Interviewer: The target is a GLPGLI family protein from Parabacteroides: MKYQITFIIFLISLITETGYAQRKSIYLLDDFTQGVVLMKNGAKTNALLNYDGSNRKMKFKQQDEIMILTNTQAIDTVFIASHKFIPYSRNFLEVVEMPNGNLYINWSLRELYKGRQGAYGYANQSTTTTSINTSFYNKGYYKVENPDIMEEINDNDYWFFRTDKPVKFRNEKSLLKLFPGKEELIRIYIKEHNINMKNPEQVIELSNYCMGL

The starting nanobody, numbered sequentially along its chain, is: EVQLVESGGGVVQPGGSLRLSCAASGFTFSKYNMYWYRQAAGIERELIASIYSKGLALYVKSVKGRFTISRDNSENTMYLQMNSLRAEDTGLYYCAKPNPSGPSGRGLSPDDYYYWGQGTLVTVSS

Designer: All structures and changes in binding here are computed predictions, not laboratory measurements.

Interviewer: What does L58Y do in the binder's CDR2?

Designer: It is predicted to bind far worse, so the start remains the incumbent. L58 nestles among target M98, P99, E205 and N208, whereas the tyrosine variant cannot be placed reliably on the target. The ring is probably too bulky for that space.

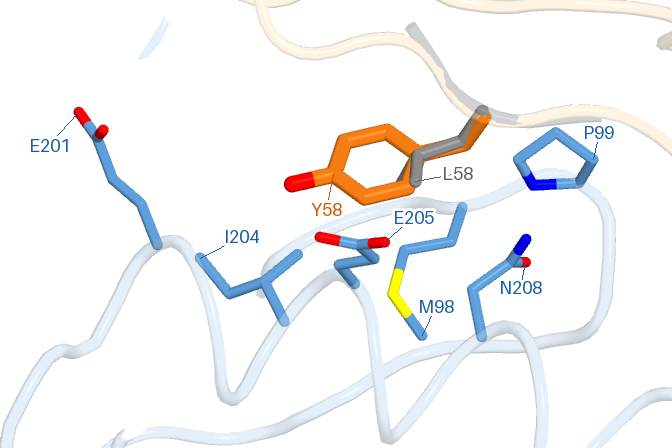
L58Y near target M98, P99, E205 and N208, with the old side chain gray, the new one orange and target residues blue. Throughout, dashed lines are the polar contacts of just the one model drawn; the text goes by what most predictions agree on, which may be fewer bonds.

Interviewer: And G102L, in CDR3?

Designer: Predicted affinity rises, and this variant becomes the incumbent. Leucine keeps the backbone hydrogen bond to target K44 and adds contact with target F79. Covering that aromatic ring with a nonpolar side chain plausibly explains the gain.

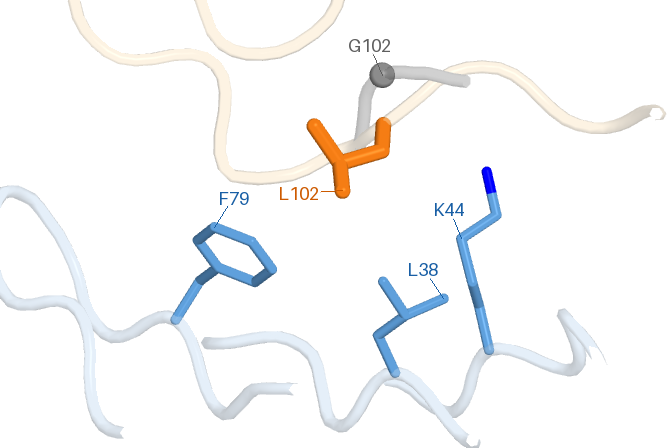
G102L beside target L38, K44 and F79.

Interviewer: How does L56H fare in CDR2?

Designer: It is a far poorer predicted binder, so leucine stays. L56 lies against target E201, I204 and E205 on a helix, and histidine keeps only E205. Binder Y52 picks up target I204, while binder P98 loses target S82. A polar ring seems a poor match for this patch.

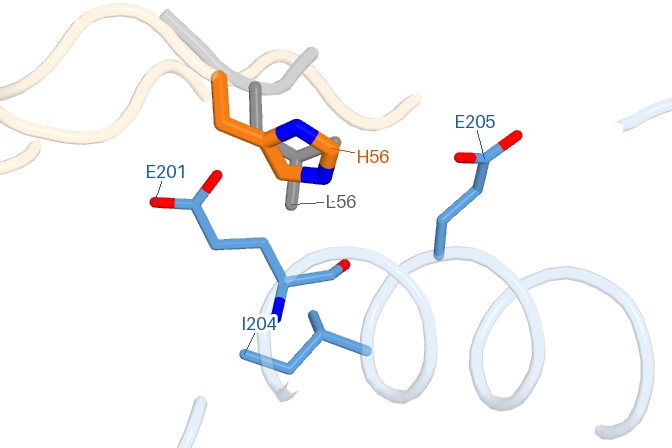
L56H with target E201, I204 and E205.

Interviewer: What about Y113M in CDR3?

Designer: That is expected to reduce affinity and is dropped. Tyrosine rests against target F79 and K84, but methionine reaches only K84, which suggests that the contact between aromatic rings is useful.

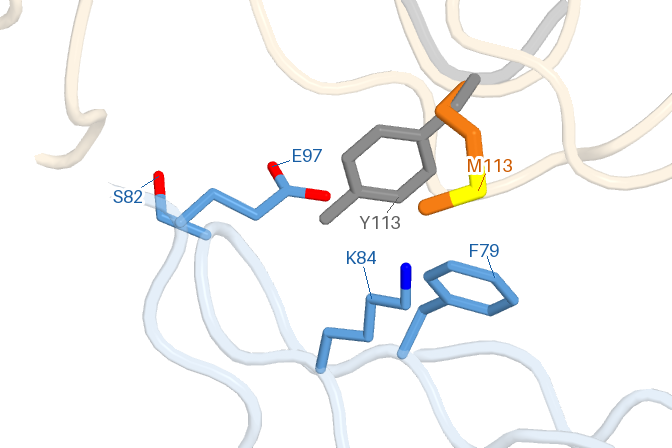
Y113M near target F79 and K84.

Interviewer: Suppose Y32S in CDR1 comes together with S104R in CDR3?

Designer: Predicted affinity is about level, and neither is kept. Y32 covers target A81 and S82, while serine only grazes S82. Position 104 hardly reaches target K44 with either side chain. The tyrosine contact looks dispensable, unless the two changes offset each other.

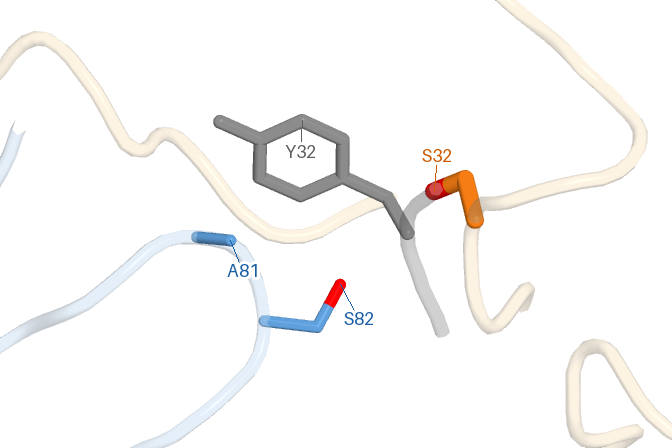
Y32S beside target A81 and S82.

Interviewer: What happens with Y113P?

Designer: Predicted affinity falls, so the incumbent stands. Proline gives up the contacts with target F79 and K84, the binder shifts, and its L102 loses both the hydrogen bond to target K44 and the contact with F79. Besides removing the ring, proline may distort the CDR3 backbone.

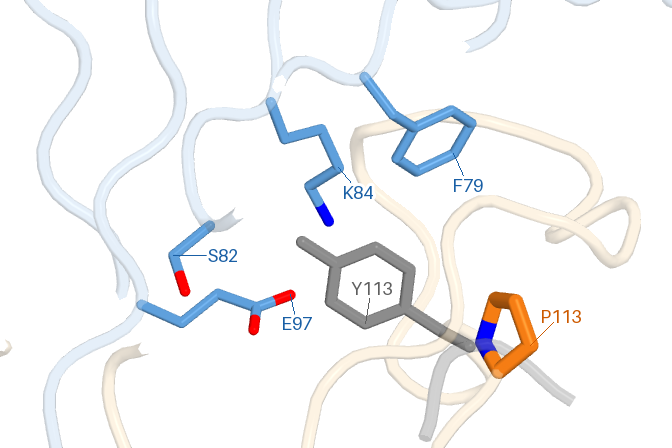
Y113P with target F79, S82, K84 and E97.

Interviewer: And P98L with S101E, both in CDR3?

Designer: This variant is predicted to bind better, and both changes carry forward. P98 touches target S82, whereas leucine reaches F79 as well. S101 only brushes target V36, and glutamate finds no steady partner. Binder L102 also gains target L38. More nonpolar packing is a likely explanation, but neither change appears alone, so the credit stays with the pair.

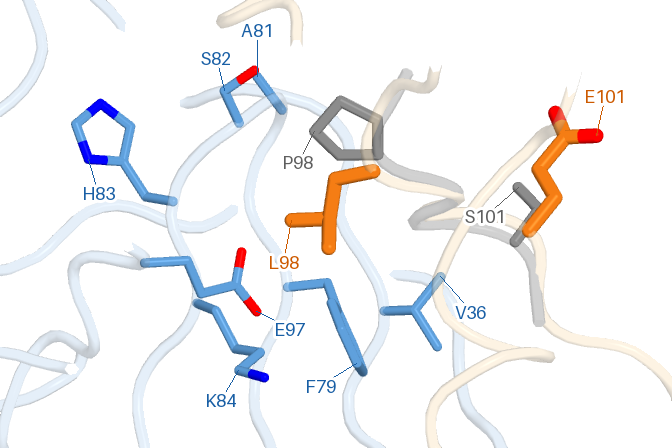
P98L and S101E near target V36, F79 and S82.

Interviewer: What comes of N33D in CDR1 plus Y59F in CDR2?

Designer: It is predicted to bind about as well, and the incumbent stays. Position 33 keeps its packing and backbone hydrogen bond with target S82, and position 59 keeps its backbone bond to target N208. Binder Y113 adds contact with target L38. Bonds made by the main chain can survive a side chain swap, which may explain the tolerance.

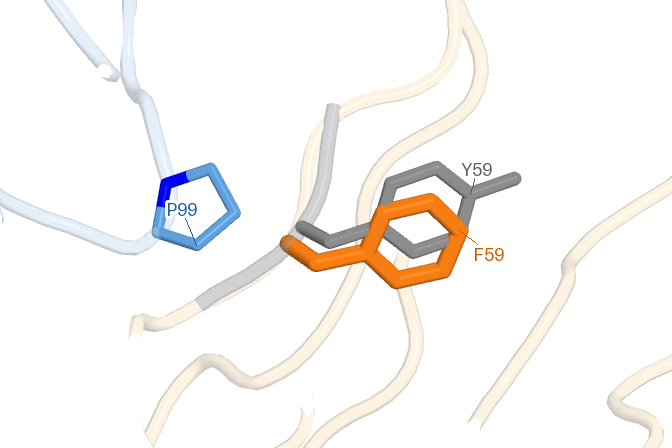
Y59F beside target P99.

Interviewer: How about two glycines, L56G and L102G?

Designer: Predicted affinity hardly moves, and both leucines are retained. G56 leaves target E201 and I204. G102 loses target L38 and F79 and the hydrogen bond to K44. Elsewhere, binder L47, P100 and Y113 gain contacts, while N33, R106 and L108 lose some. The contacts don't readily explain this outcome, given the earlier benefit of G102L.

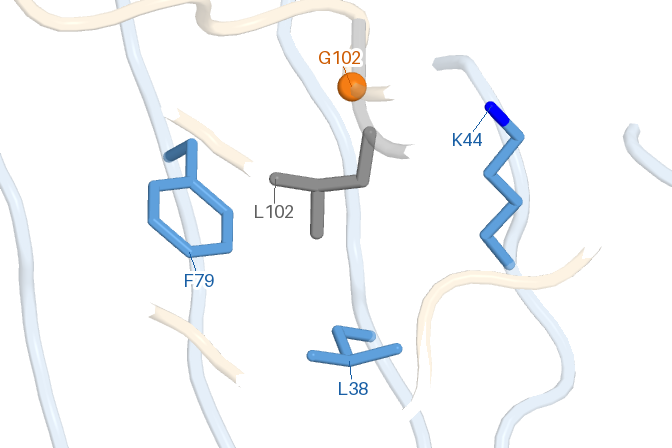
L102G with target L38, K44 and F79.

Interviewer: What does L56E do?

Designer: It is expected to reduce affinity sharply and is set aside. Glutamate loses leucine's contact with target I204 and puts a negative charge close to target E201. Binder K54 forms a salt bridge with E201 and binder Y52 reaches I204, apparently without making up for it. Since glycine is tolerated, at least in a pair, the trouble with glutamate and histidine probably lies more in the polar group introduced than in the leucine removed.

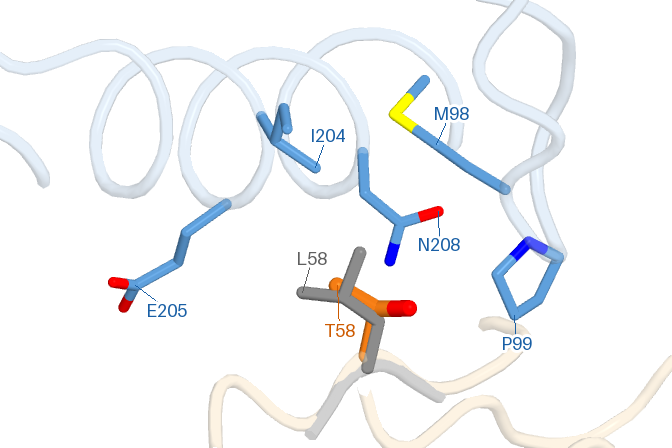
L58T near target M98, P99, E205 and N208.

Interviewer: Going back to the variant that precedes L56E, what about Y35L in CDR1 with L58T in CDR2?

Designer: It is predicted to bind far worse than that same incumbent, and neither change is kept. Threonine holds target P99 and N208 but loses M98 and E205. Position 35 gives up a faint contact with target E97, and binder R106 loses target N41. A small polar residue may underfill the space at 58, though Y35L could share the blame.

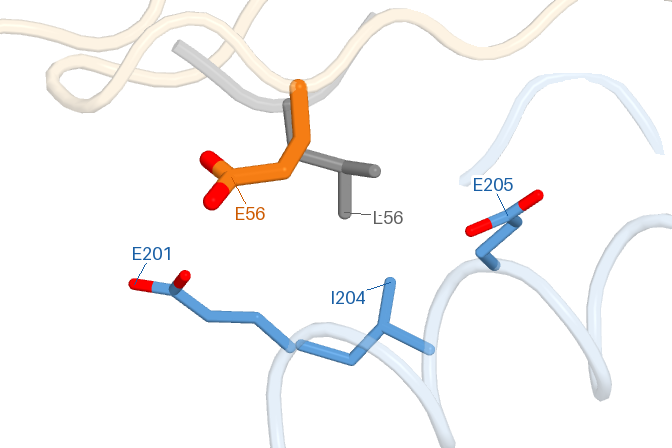
L56E beside target E201, I204 and E205.

Interviewer: And L108I in CDR3?

Designer: Predicted affinity is essentially unchanged, so leucine remains. It sits against target L38, which isoleucine only skims. That contact seems to contribute little.

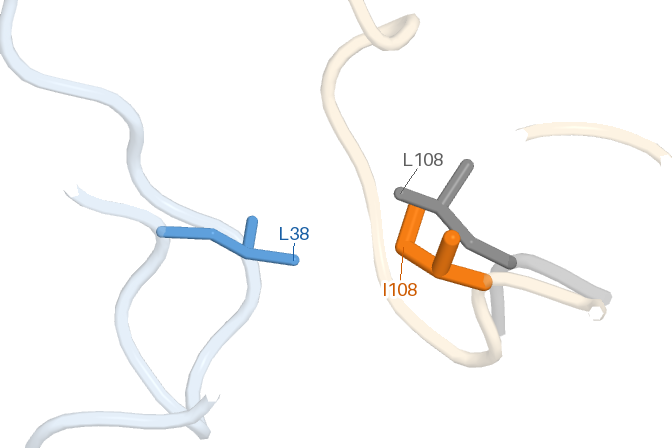
L108I next to target L38.

Interviewer: How does L58W compare?

Designer: Predicted affinity falls steeply, and the change is discarded. Leucine's fit among target M98, P99, E205 and N208 gives way to a complex with no dependable arrangement. As with tyrosine, crowding is the likely cause.

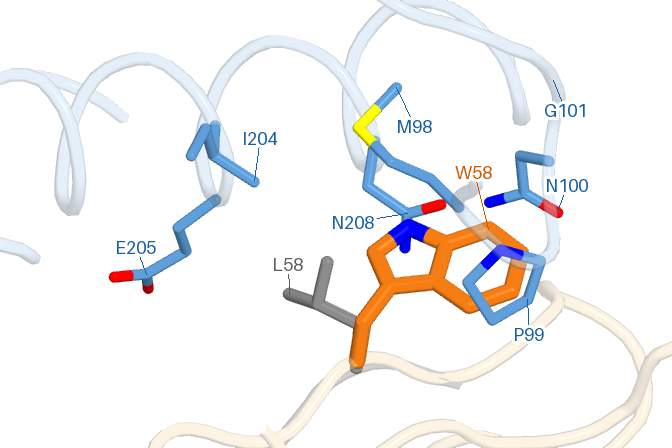
L58W laid onto the incumbent's pose, near target M98, P99, E205 and N208.

Interviewer: What about Y52R in CDR2?

Designer: It is a better predicted binder and becomes the incumbent. Tyrosine contacts target V96 and hydrogen bonds to the backbone of E97. Arginine instead lies along target E201 and I204 and forms a salt bridge with E201. Its long chain and positive tip appear to suit this acidic helix. Other contacts rearrange too: binder Y59 gains a backbone hydrogen bond to target N100, for example, while binder L58 loses E205.

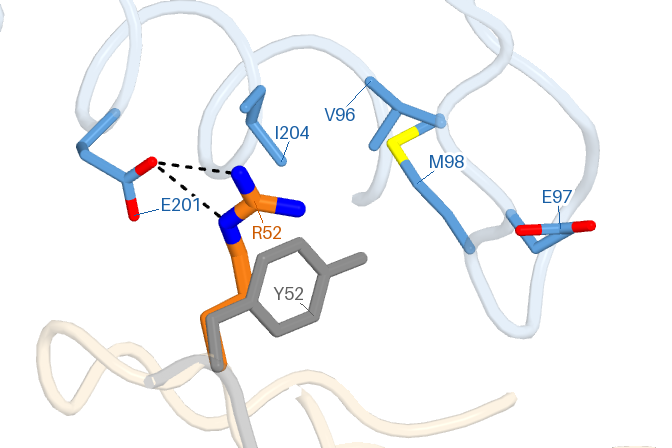
Y52R with target V96, E97, E201 and I204.

Interviewer: And Y32F together with L108F?

Designer: The pair leaves predicted affinity much the same and is not adopted. F32 still meets target A81 and S82, and F108 still meets target L38. The tyrosine hydroxyl seems unnecessary, and position 108 apparently has room for a ring.

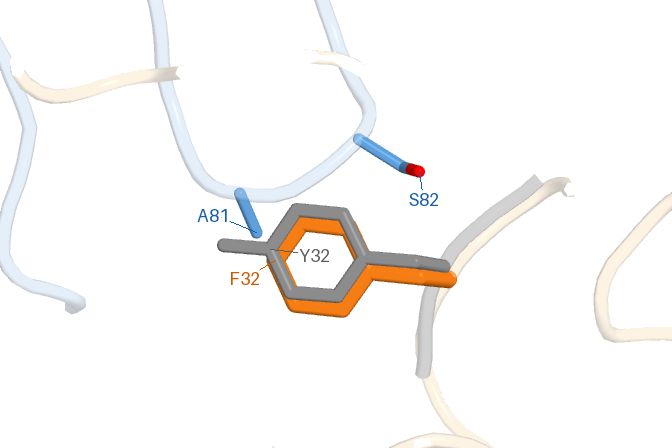
Y32F beside target A81 and S82.

Interviewer: What does E101D do in CDR3?

Designer: It makes no clear difference to predicted binding, so glutamate stays. E101 lightly touches target V36 and K44, and the shorter aspartate just grazes V36. With the charge preserved and so little contact, there is probably little to disturb.

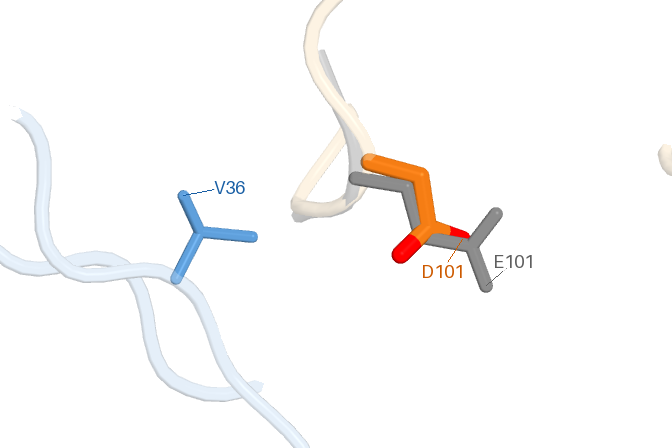
E101D near target V36.

Interviewer: Which design comes out best overall?

Designer: The one carrying Y52R, P98L, S101E and G102L. It has a confidently modelled interface and is predicted to bind far better than the start. Its sequence is: EVQLVESGGGVVQPGGSLRLSCAASGFTFSKYNMYWYRQAAGIERELIASIRSKGLALYVKSVKGRFTISRDNSENTMYLQMNSLRAEDTGLYYCAKLNPELPSGRGLSPDDYYYWGQGTLVTVSS

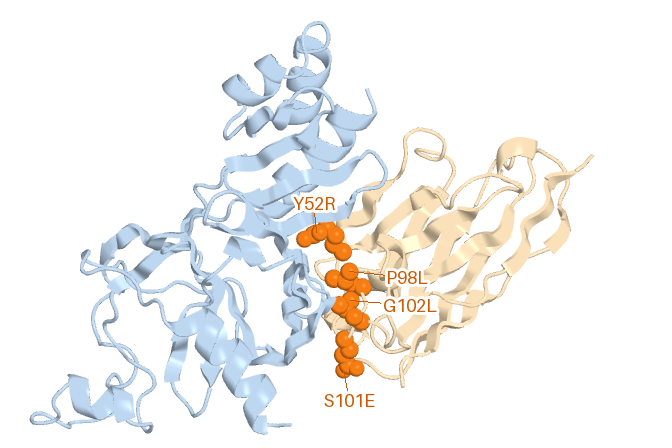
The whole final complex, with the target pale blue, the binder pale orange and side chains that differ from the start as orange spheres.

Interviewer: So what does this target want from a binder?

Designer: The predictions favor contact with two regions. Around target M98, P99 and the helix bearing E201, they favor a CDR2 with positively charged arginine at 52 and medium-sized, nonpolar leucine at 58. Leucine suits binder position 56 too, though it may not be essential. Around target L38 and F79, they favor nonpolar cover from CDR3: leucine at 102, aromatic tyrosine at 113, and leucine at 98, which is supported only alongside E101.

Binder positions 32, 33, 59, 101, 104 and 108 look more forgiving, although several change only in pairs. The predictions argue against large rings at 58, and possibly a small polar residue there, against histidine or glutamate at 56, and against trading the ring at 113 for methionine or proline.